Side-chain replacements in a nanobody directed at a YutG/PgpA domain-containing protein

The target is a YutG/PgpA domain-containing protein from candidate division MSBL1.

Target sequence: MGKCVRKACKESLKSCGFNPGRSLAKRLEEREISYDEILDTAEEAFVKNPSFEEGDVRKKLEEELEDAFKDANLASLILSGLRLEEDGKYGLIPNLPNEVFKSDPVHLLADEIIGMRIANYINGSKGIFEFERIDRNKPGILGKLGPFLDDVIGGLIGGICSRAYERRNQNENS

Starting nanobody, numbered sequentially rather than by an antibody scheme: QVQLQESGGGLVQPGGSLRLSCAASGTTIILKTMGWYRQAPGKERELVASILSPELIAYAESVEGRFTISRDNVKNTLYLQMNSLKPEDTAMYYCRDKASDSWGQGTQVTVSS

All structures and binding outcomes described here come from computation, not measurement.

The first round changes Tyr59 to Val in the nanobody's CDR2, where the tyrosine only grazes the target's Phe129. Predicted binding is essentially unchanged, and the starting sequence remains the working design. Val59 lightly touches the target's Ser125 and Phe129, while the nanobody's Arg45 loses its backbone hydrogen bond to target Arg136. The aromatic ring appears to contribute little.

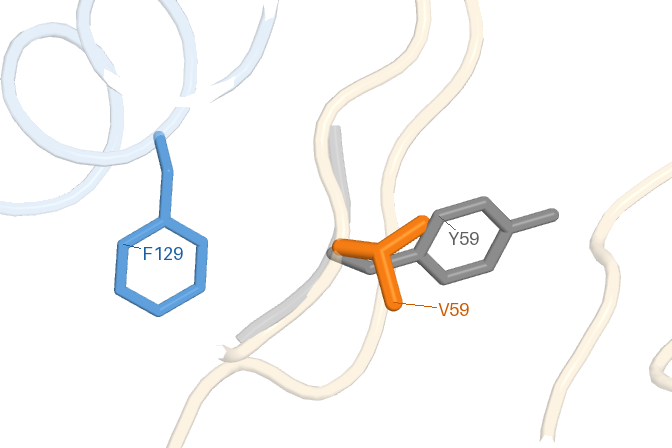
Tyr59 to Val near Phe129, with the old side chain in gray, the new one in orange and target residues in blue. Only one of the repeated predictions is pictured each time, with dashes for its possible hydrogen bonds; only those that persist from model to model count as bonds in the text.

Round 2 combines Leu52 to Ile with Leu56 to Tyr, both in CDR2. Leu52 rests against the target's Ile113 and Met116, and Leu56 against Met116 and Arg117. The pair underperforms in silico and is dropped. The variant cannot be placed reliably on the target. Earlier branching at 52 or a larger ring at 56 might disturb the fit around Met116, but the two effects cannot be separated.

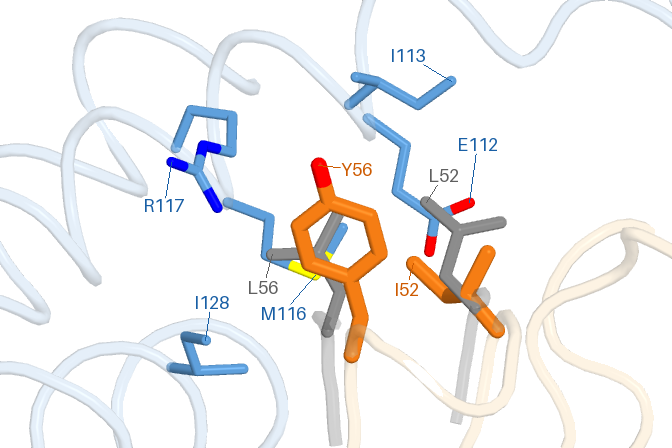
Leu52 to Ile and Leu56 to Tyr, with target residues Glu112, Ile113, Met116, Arg117 and Ile128.

In round 3, the replacement is Ala58 to Gly, at a CDR2 position whose methyl group lies against the target's Ile128 and Phe129. The modelled interaction gets stronger, and Gly58 enters the working design. Glycine only skims these residues and Ser125, but the nanobody's Ile57 gains a backbone hydrogen bond to Ser125, and its Ser50 meets target Glu132. Contacts from nanobody Arg45 and Ala99 are lost. Removing the methyl group probably lets the CDR2 backbone settle closer to the target.

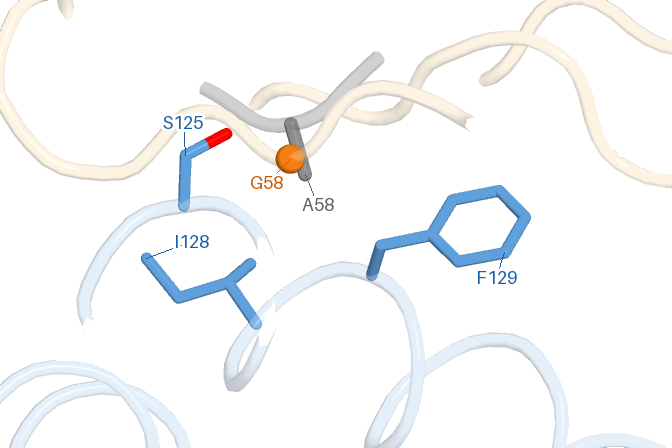
Ala58 to Gly beside the target's Ser125, Ile128 and Phe129.

Round 4 changes Ser50 to Phe, where the small CDR2 serine contacts the target's Glu132. Computed binding goes down sharply, so serine stays. No dependable bound arrangement emerges, and the likely explanation is that a phenyl ring needs more room than this site offers.

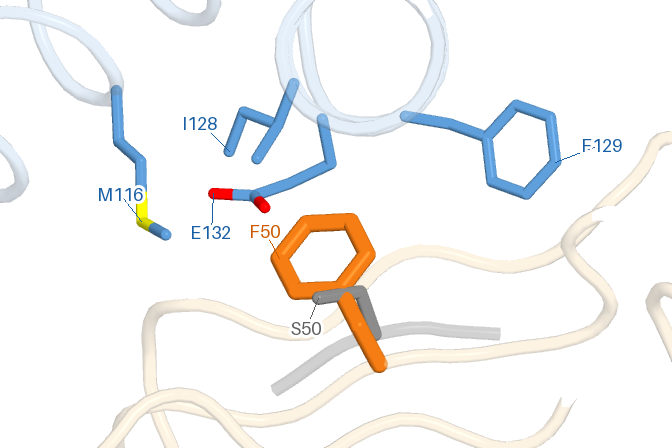
Ser50 to Phe among the target's Met116, Ile128, Phe129 and Glu132.

Round 5 tests Gly58 to Leu, at the point where the nanobody brushes the target's Ser125, Ile128 and Phe129. Predicted binding is greatly reduced, and glycine is kept. The position of the variant on the target is uncertain. Since even alanine fares worse than glycine, leucine plausibly obstructs a close backbone approach.

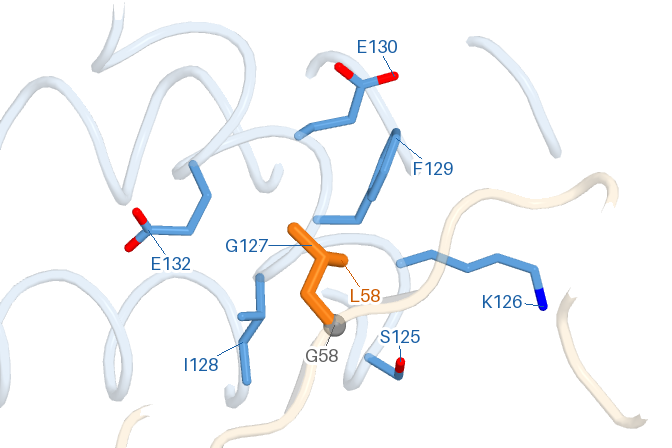
Gly58 to Leu, overlaid on the earlier design's pose, with target residues including Ser125, Ile128 and Phe129.

The replacement in round 6 is Tyr59 to Ile. In the working design, the backbone of Tyr59 forms a hydrogen bond with the target's Ser125. Computed binding stays about level, and the replacement is not adopted. Ile59 lacks that bond and makes only glancing contact with Ser125 and Phe129. As with valine, the position seems tolerant of an aliphatic side chain.

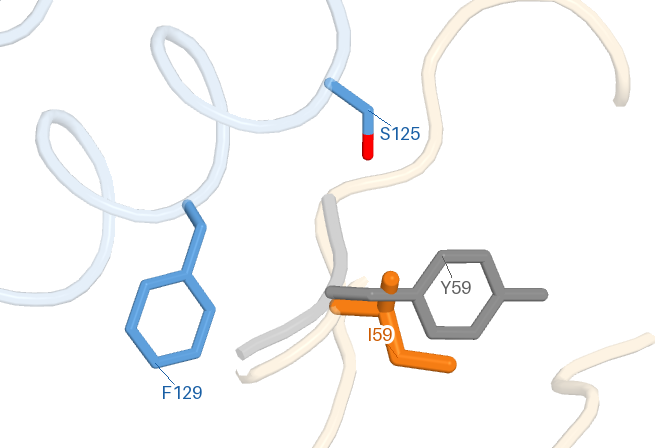
Tyr59 to Ile next to the target's Ser125 and Phe129.

Round 7 changes Ser50 to Val, at the position facing the target's Glu132. This is computed to be favorable, and Val50 joins Gly58 in the working design. Valine contacts the same glutamate and gains no new partner, so the contacts alone do not explain the result. A compact nonpolar group may cover the glutamate's methylene groups better than serine, without the bulk of phenylalanine.

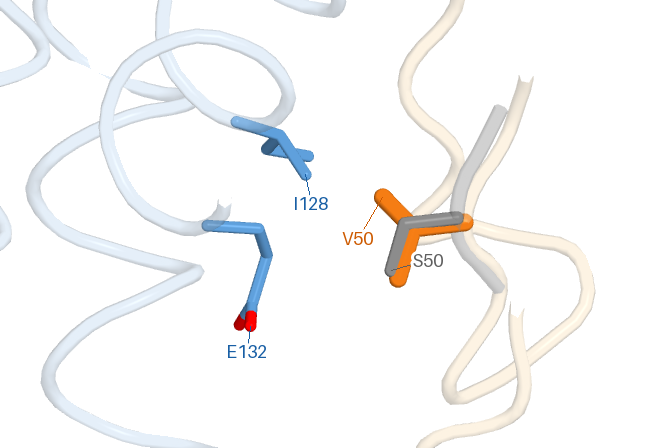
Ser50 to Val with the target's Ile128 and Glu132.

Round 8 pairs Ile57 to Asn with Gly58 to Trp. The backbone of Ile57 is hydrogen bonded to the target's Ser125, and Gly58 lies at the edge of Ser125, Ile128 and Phe129. The modelled interaction gets much weaker, and neither replacement is retained. The complex is too uncertain for contacts to be assigned. Crowding by tryptophan would agree with the leucine result, although asparagine may also contribute.

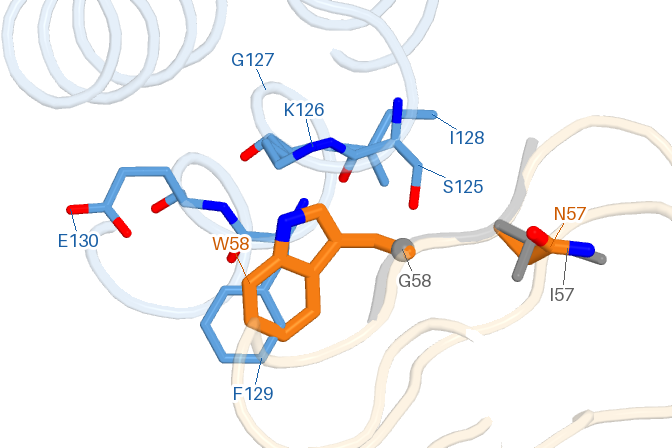
Ile57 to Asn and Gly58 to Trp, overlaid on the earlier design's pose, along target residues Ser125 to Glu130.

Round 9 makes the replacements Thr33 to Ile, in CDR1, and Val50 to Ser. Thr33 forms a hydrogen bond with the target's Glu112 and lies against Met116, while Val50 contacts Glu132. The variant underperforms by a wide margin in silico and is set aside. Ile33 touches Glu112 and Met116 but has no hydroxyl for the hydrogen bond, and Ser50 hardly reaches Glu132. Serine is already known to be the less favored residue at 50, and the missing bond probably adds to the cost.

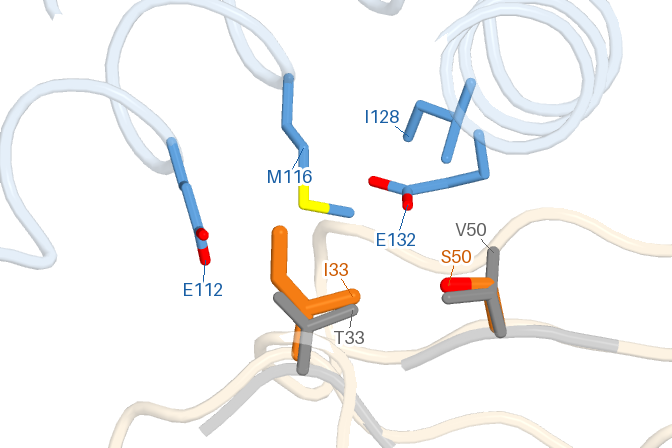
Thr33 to Ile and Val50 to Ser, with the target's Glu112, Met116, Ile128 and Glu132.

Round 10 combines Leu56 to Asp with Lys98 to His, in CDR3. Leu56 now contacts the target's Met116, Arg117, Asn120 and Ile128, and Lys98 forms salt bridges with Glu112, Glu132 and Asp135. Predicted binding is strongly reduced, so the working design stands. Asp56 gains a salt bridge to Arg117 and a hydrogen bond to Asn120, while His98 forms hydrogen bonds with Glu132 and Asp135 but no salt bridges. The new bonds apparently do not make up for placing a carboxylate beside Met116 and Ile128, for putting a mostly neutral histidine in an acidic cluster, or for both.

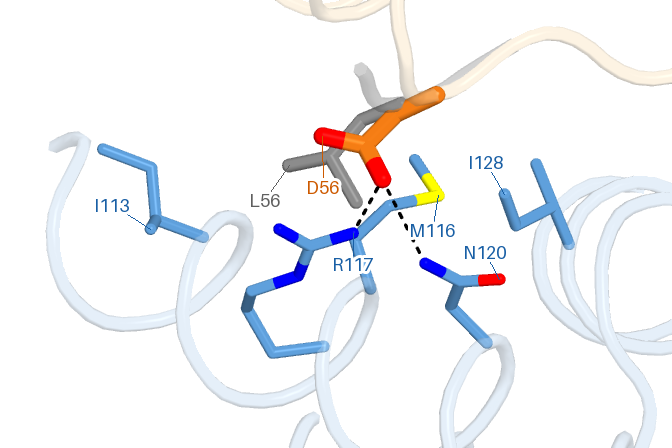
Leu56 to Asp among the target's Ile113, Met116, Arg117, Asn120 and Ile128.

In round 11, Gly58 to Val accompanies Ala99 to Leu. Gly58 skirts the target's Ser125, Ile128 and Phe129, and Ala99, in CDR3, only just reaches Val106. The combination is computed to be highly unfavorable and is discarded. It yields no trustworthy model of the complex. Lack of space at 58 could account for this, leaving the effect of Leu99 unknown.

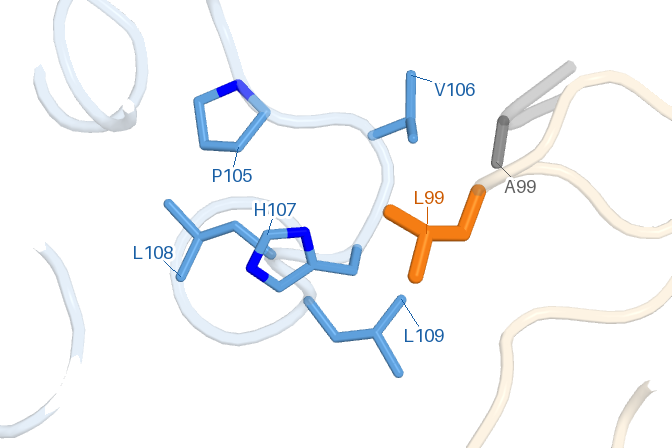
Ala99 to Leu near target residues Pro105 to Leu109, including Val106.

Round 12 tests Leu52 to Phe with Lys98 to Tyr. Leu52 sits against the target's Ile113 and Met116, and Lys98 pairs with Glu112, Glu132 and Asp135. Computed binding goes down steeply, and both original residues stay. The variant has no well-defined placement. Tyrosine cannot supply a positive charge to the carboxylates, and a rigid ring may fit poorly at 52, but neither cause is isolated.

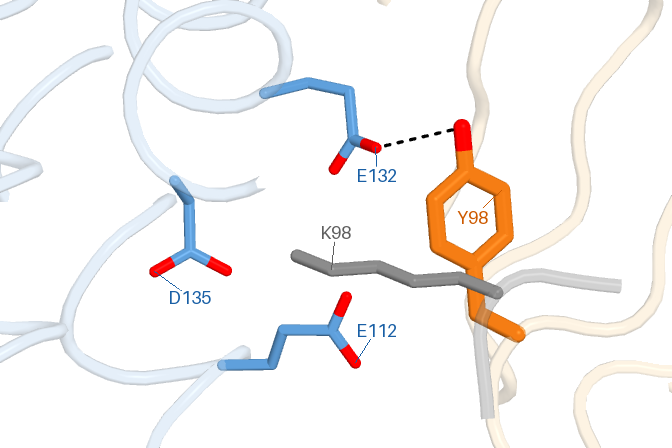
Lys98 to Tyr facing the target's Glu112, Glu132 and Asp135.

Round 13 brings together Leu52 to Met and Tyr59 to Val. Leu52 contacts the target's Ile113 and Met116, and the Tyr59 backbone bonds to Ser125. Predicted binding is improved, and both replacements pass into the working design. Met52 keeps leucine's partners and also reaches Glu112, whereas Val59 touches Ser125 and Phe129 only lightly. Elsewhere, nanobody Glu55 gains a salt bridge to target Arg117, and framework Leu47 meets target Arg133. A flexible, unbranched methionine may follow this helical surface better. Val59 alone made little difference in round 1, but that was in another background, so the credit cannot be firmly divided.

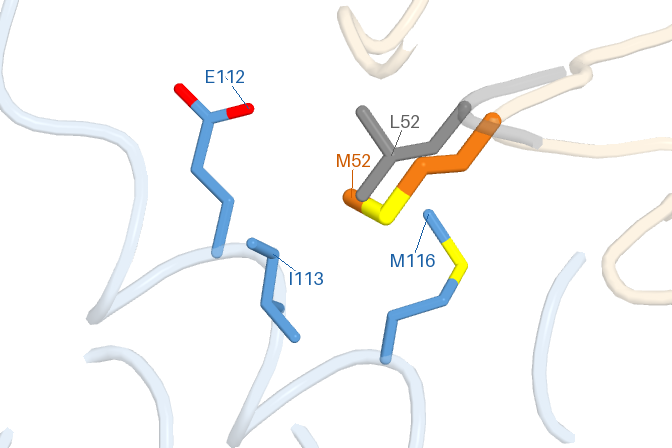
Leu52 to Met against the target's Glu112, Ile113 and Met116.

Round 14 combines Ile57 to Thr with Lys98 to His. Ile57 makes its backbone hydrogen bond to the target's Ser125, while Lys98 contacts Glu112 and forms salt bridges with Glu132 and Asp135. The modelled interaction gets far weaker, and the pair is not carried forward. Thr57 loses the bond and merely brushes Ser125 and Ile128. His98 keeps only Glu132, through a hydrogen bond. Loss of the positive charge is a likely factor, as in round 10, though the change at 57 may matter too.

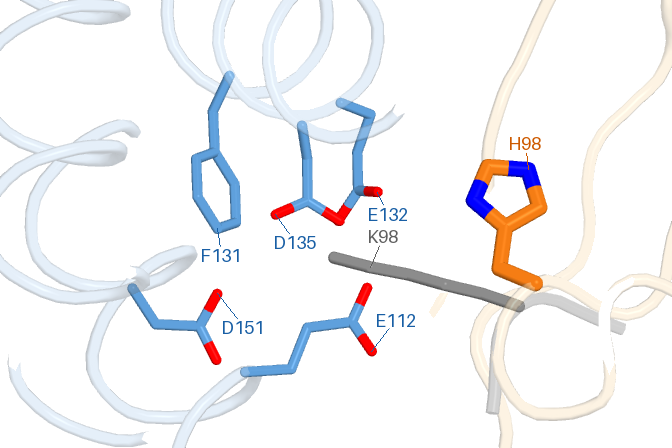
Lys98 to His with the target's Glu112, Phe131, Glu132, Asp135 and Asp151.

Round 15 changes Gly58 to Gln and Val59 to Pro. Both old residues lightly touch the target's Ser125 and Phe129, and Gly58 also grazes Ile128. The variant underperforms severely in silico, leaving the working design as it is. No reliable binding geometry is found. Glutamine may crowd position 58, and proline, which restricts the backbone and lacks an amide hydrogen, may distort the segment.

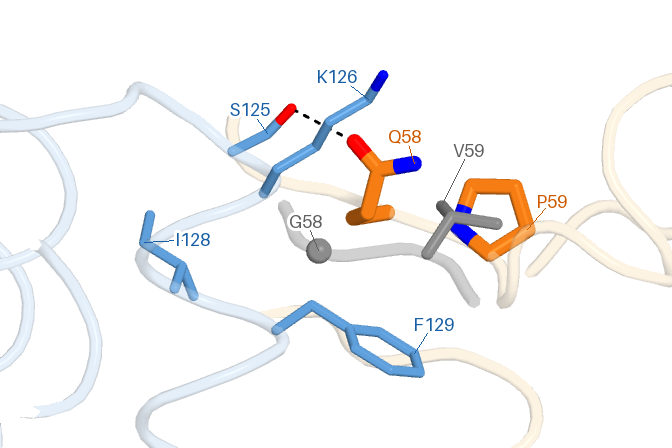
Gly58 to Gln and Val59 to Pro beside the target's Ser125, Lys126, Ile128 and Phe129.

The replacement in round 16 is Thr33 to Glu, where threonine forms a hydrogen bond with the target's Glu112. Computed binding goes down by a large amount, and threonine is retained. Glu33 contacts Met116 and Glu132, but its negative charge sits close to those of Glu112 and Glu132. Repulsion probably compounds the loss of the hydrogen bond, which isoleucine also fails to make.

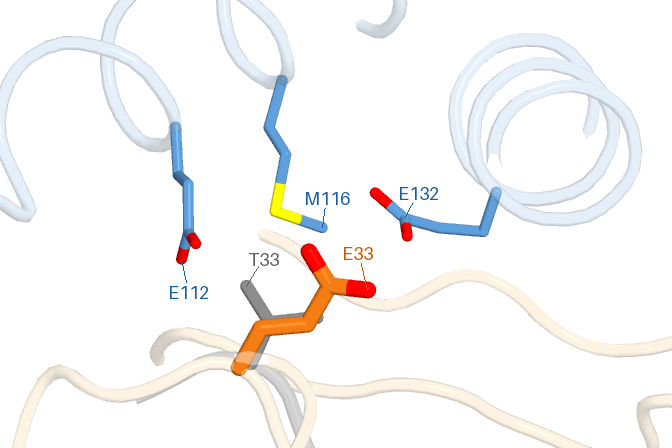
Thr33 to Glu near the target's Glu112, Met116 and Glu132.

Round 17 pairs Ile57 to Val with Arg96 to Phe, in CDR3. The Ile57 backbone bonds to the target's Ser125, and Arg96 lies near the similarly charged target Arg136. Predicted binding is much reduced, and neither replacement is kept. Phe96 rests against Arg136 without the repulsion, but Val57 loses the Ser125 bond. The nanobody's Met52 moves from target Glu112 and Ile113 toward Ile128 and Phe131, and its Glu55 loses the salt bridge to Arg117. This suggests a shift of CDR2, which either replacement could cause.

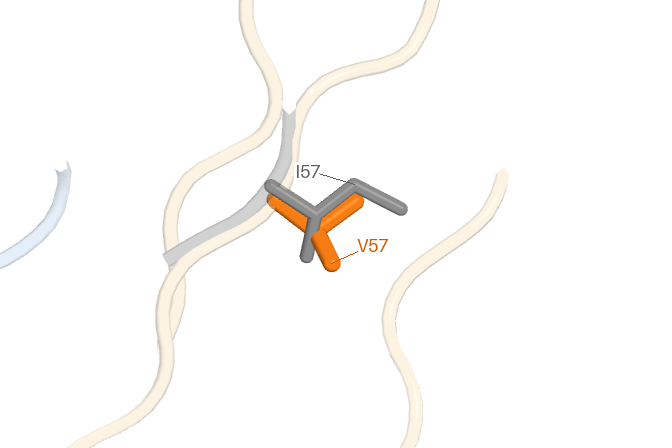
Ile57 to Val, with no target residue close enough to be drawn.

The best design overall is that of round 13, carrying Ser50 to Val, Leu52 to Met, Ala58 to Gly and Tyr59 to Val. It far outperforms the starting nanobody in silico, and its interface is predicted with confidence.

Final sequence: QVQLQESGGGLVQPGGSLRLSCAASGTTIILKTMGWYRQAPGKERELVAVIMSPELIGVAESVEGRFTISRDNVKNTLYLQMNSLKPEDTAMYYCRDKASDSWGQGTQVTVSS

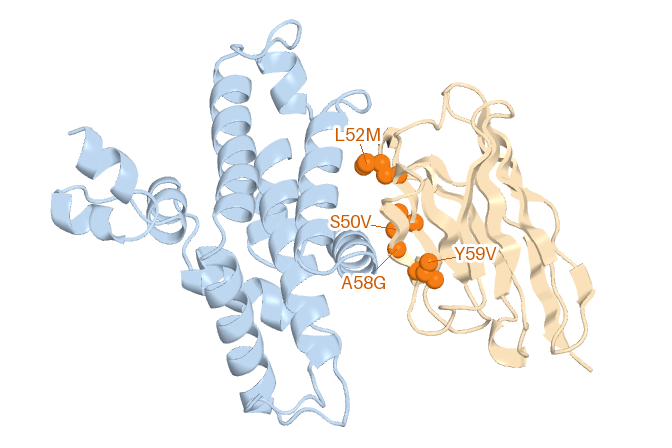
The final complex, with the target in pale blue, the nanobody in pale orange and side chains that differ from the start as orange spheres.

The predictions favor a binder that meets the target's acidic cluster with a hydrogen bond donor and a positive charge: Thr33 for Glu112, and Lys98 for Glu132 and Asp135. On the neighboring surface formed by the target's Ile113, Met116 and Ile128, they favor the nonpolar, nonaromatic Met52 and Leu56, with Glu55 pairing with target Arg117 alongside. Position 50 is best served by a compact nonpolar residue such as valine, and position 58 by glycine, next to the backbone hydrogen bond from Ile57 to target Ser125. Position 59 tolerates tyrosine, valine or isoleucine. Framework residues complete the modelled interface, with Leu47 and Ala60 on the target's Phe129, and Tyr37 and Trp103 on its Arg136.

The clearest things to avoid, according to the predictions, are a side chain at 58, a large ring at 50 and a negative charge at 33. Replacing Leu56, Ile57, Arg96 or Lys98 is also computed to be unfavorable in every variant tried, although each is changed only alongside another residue.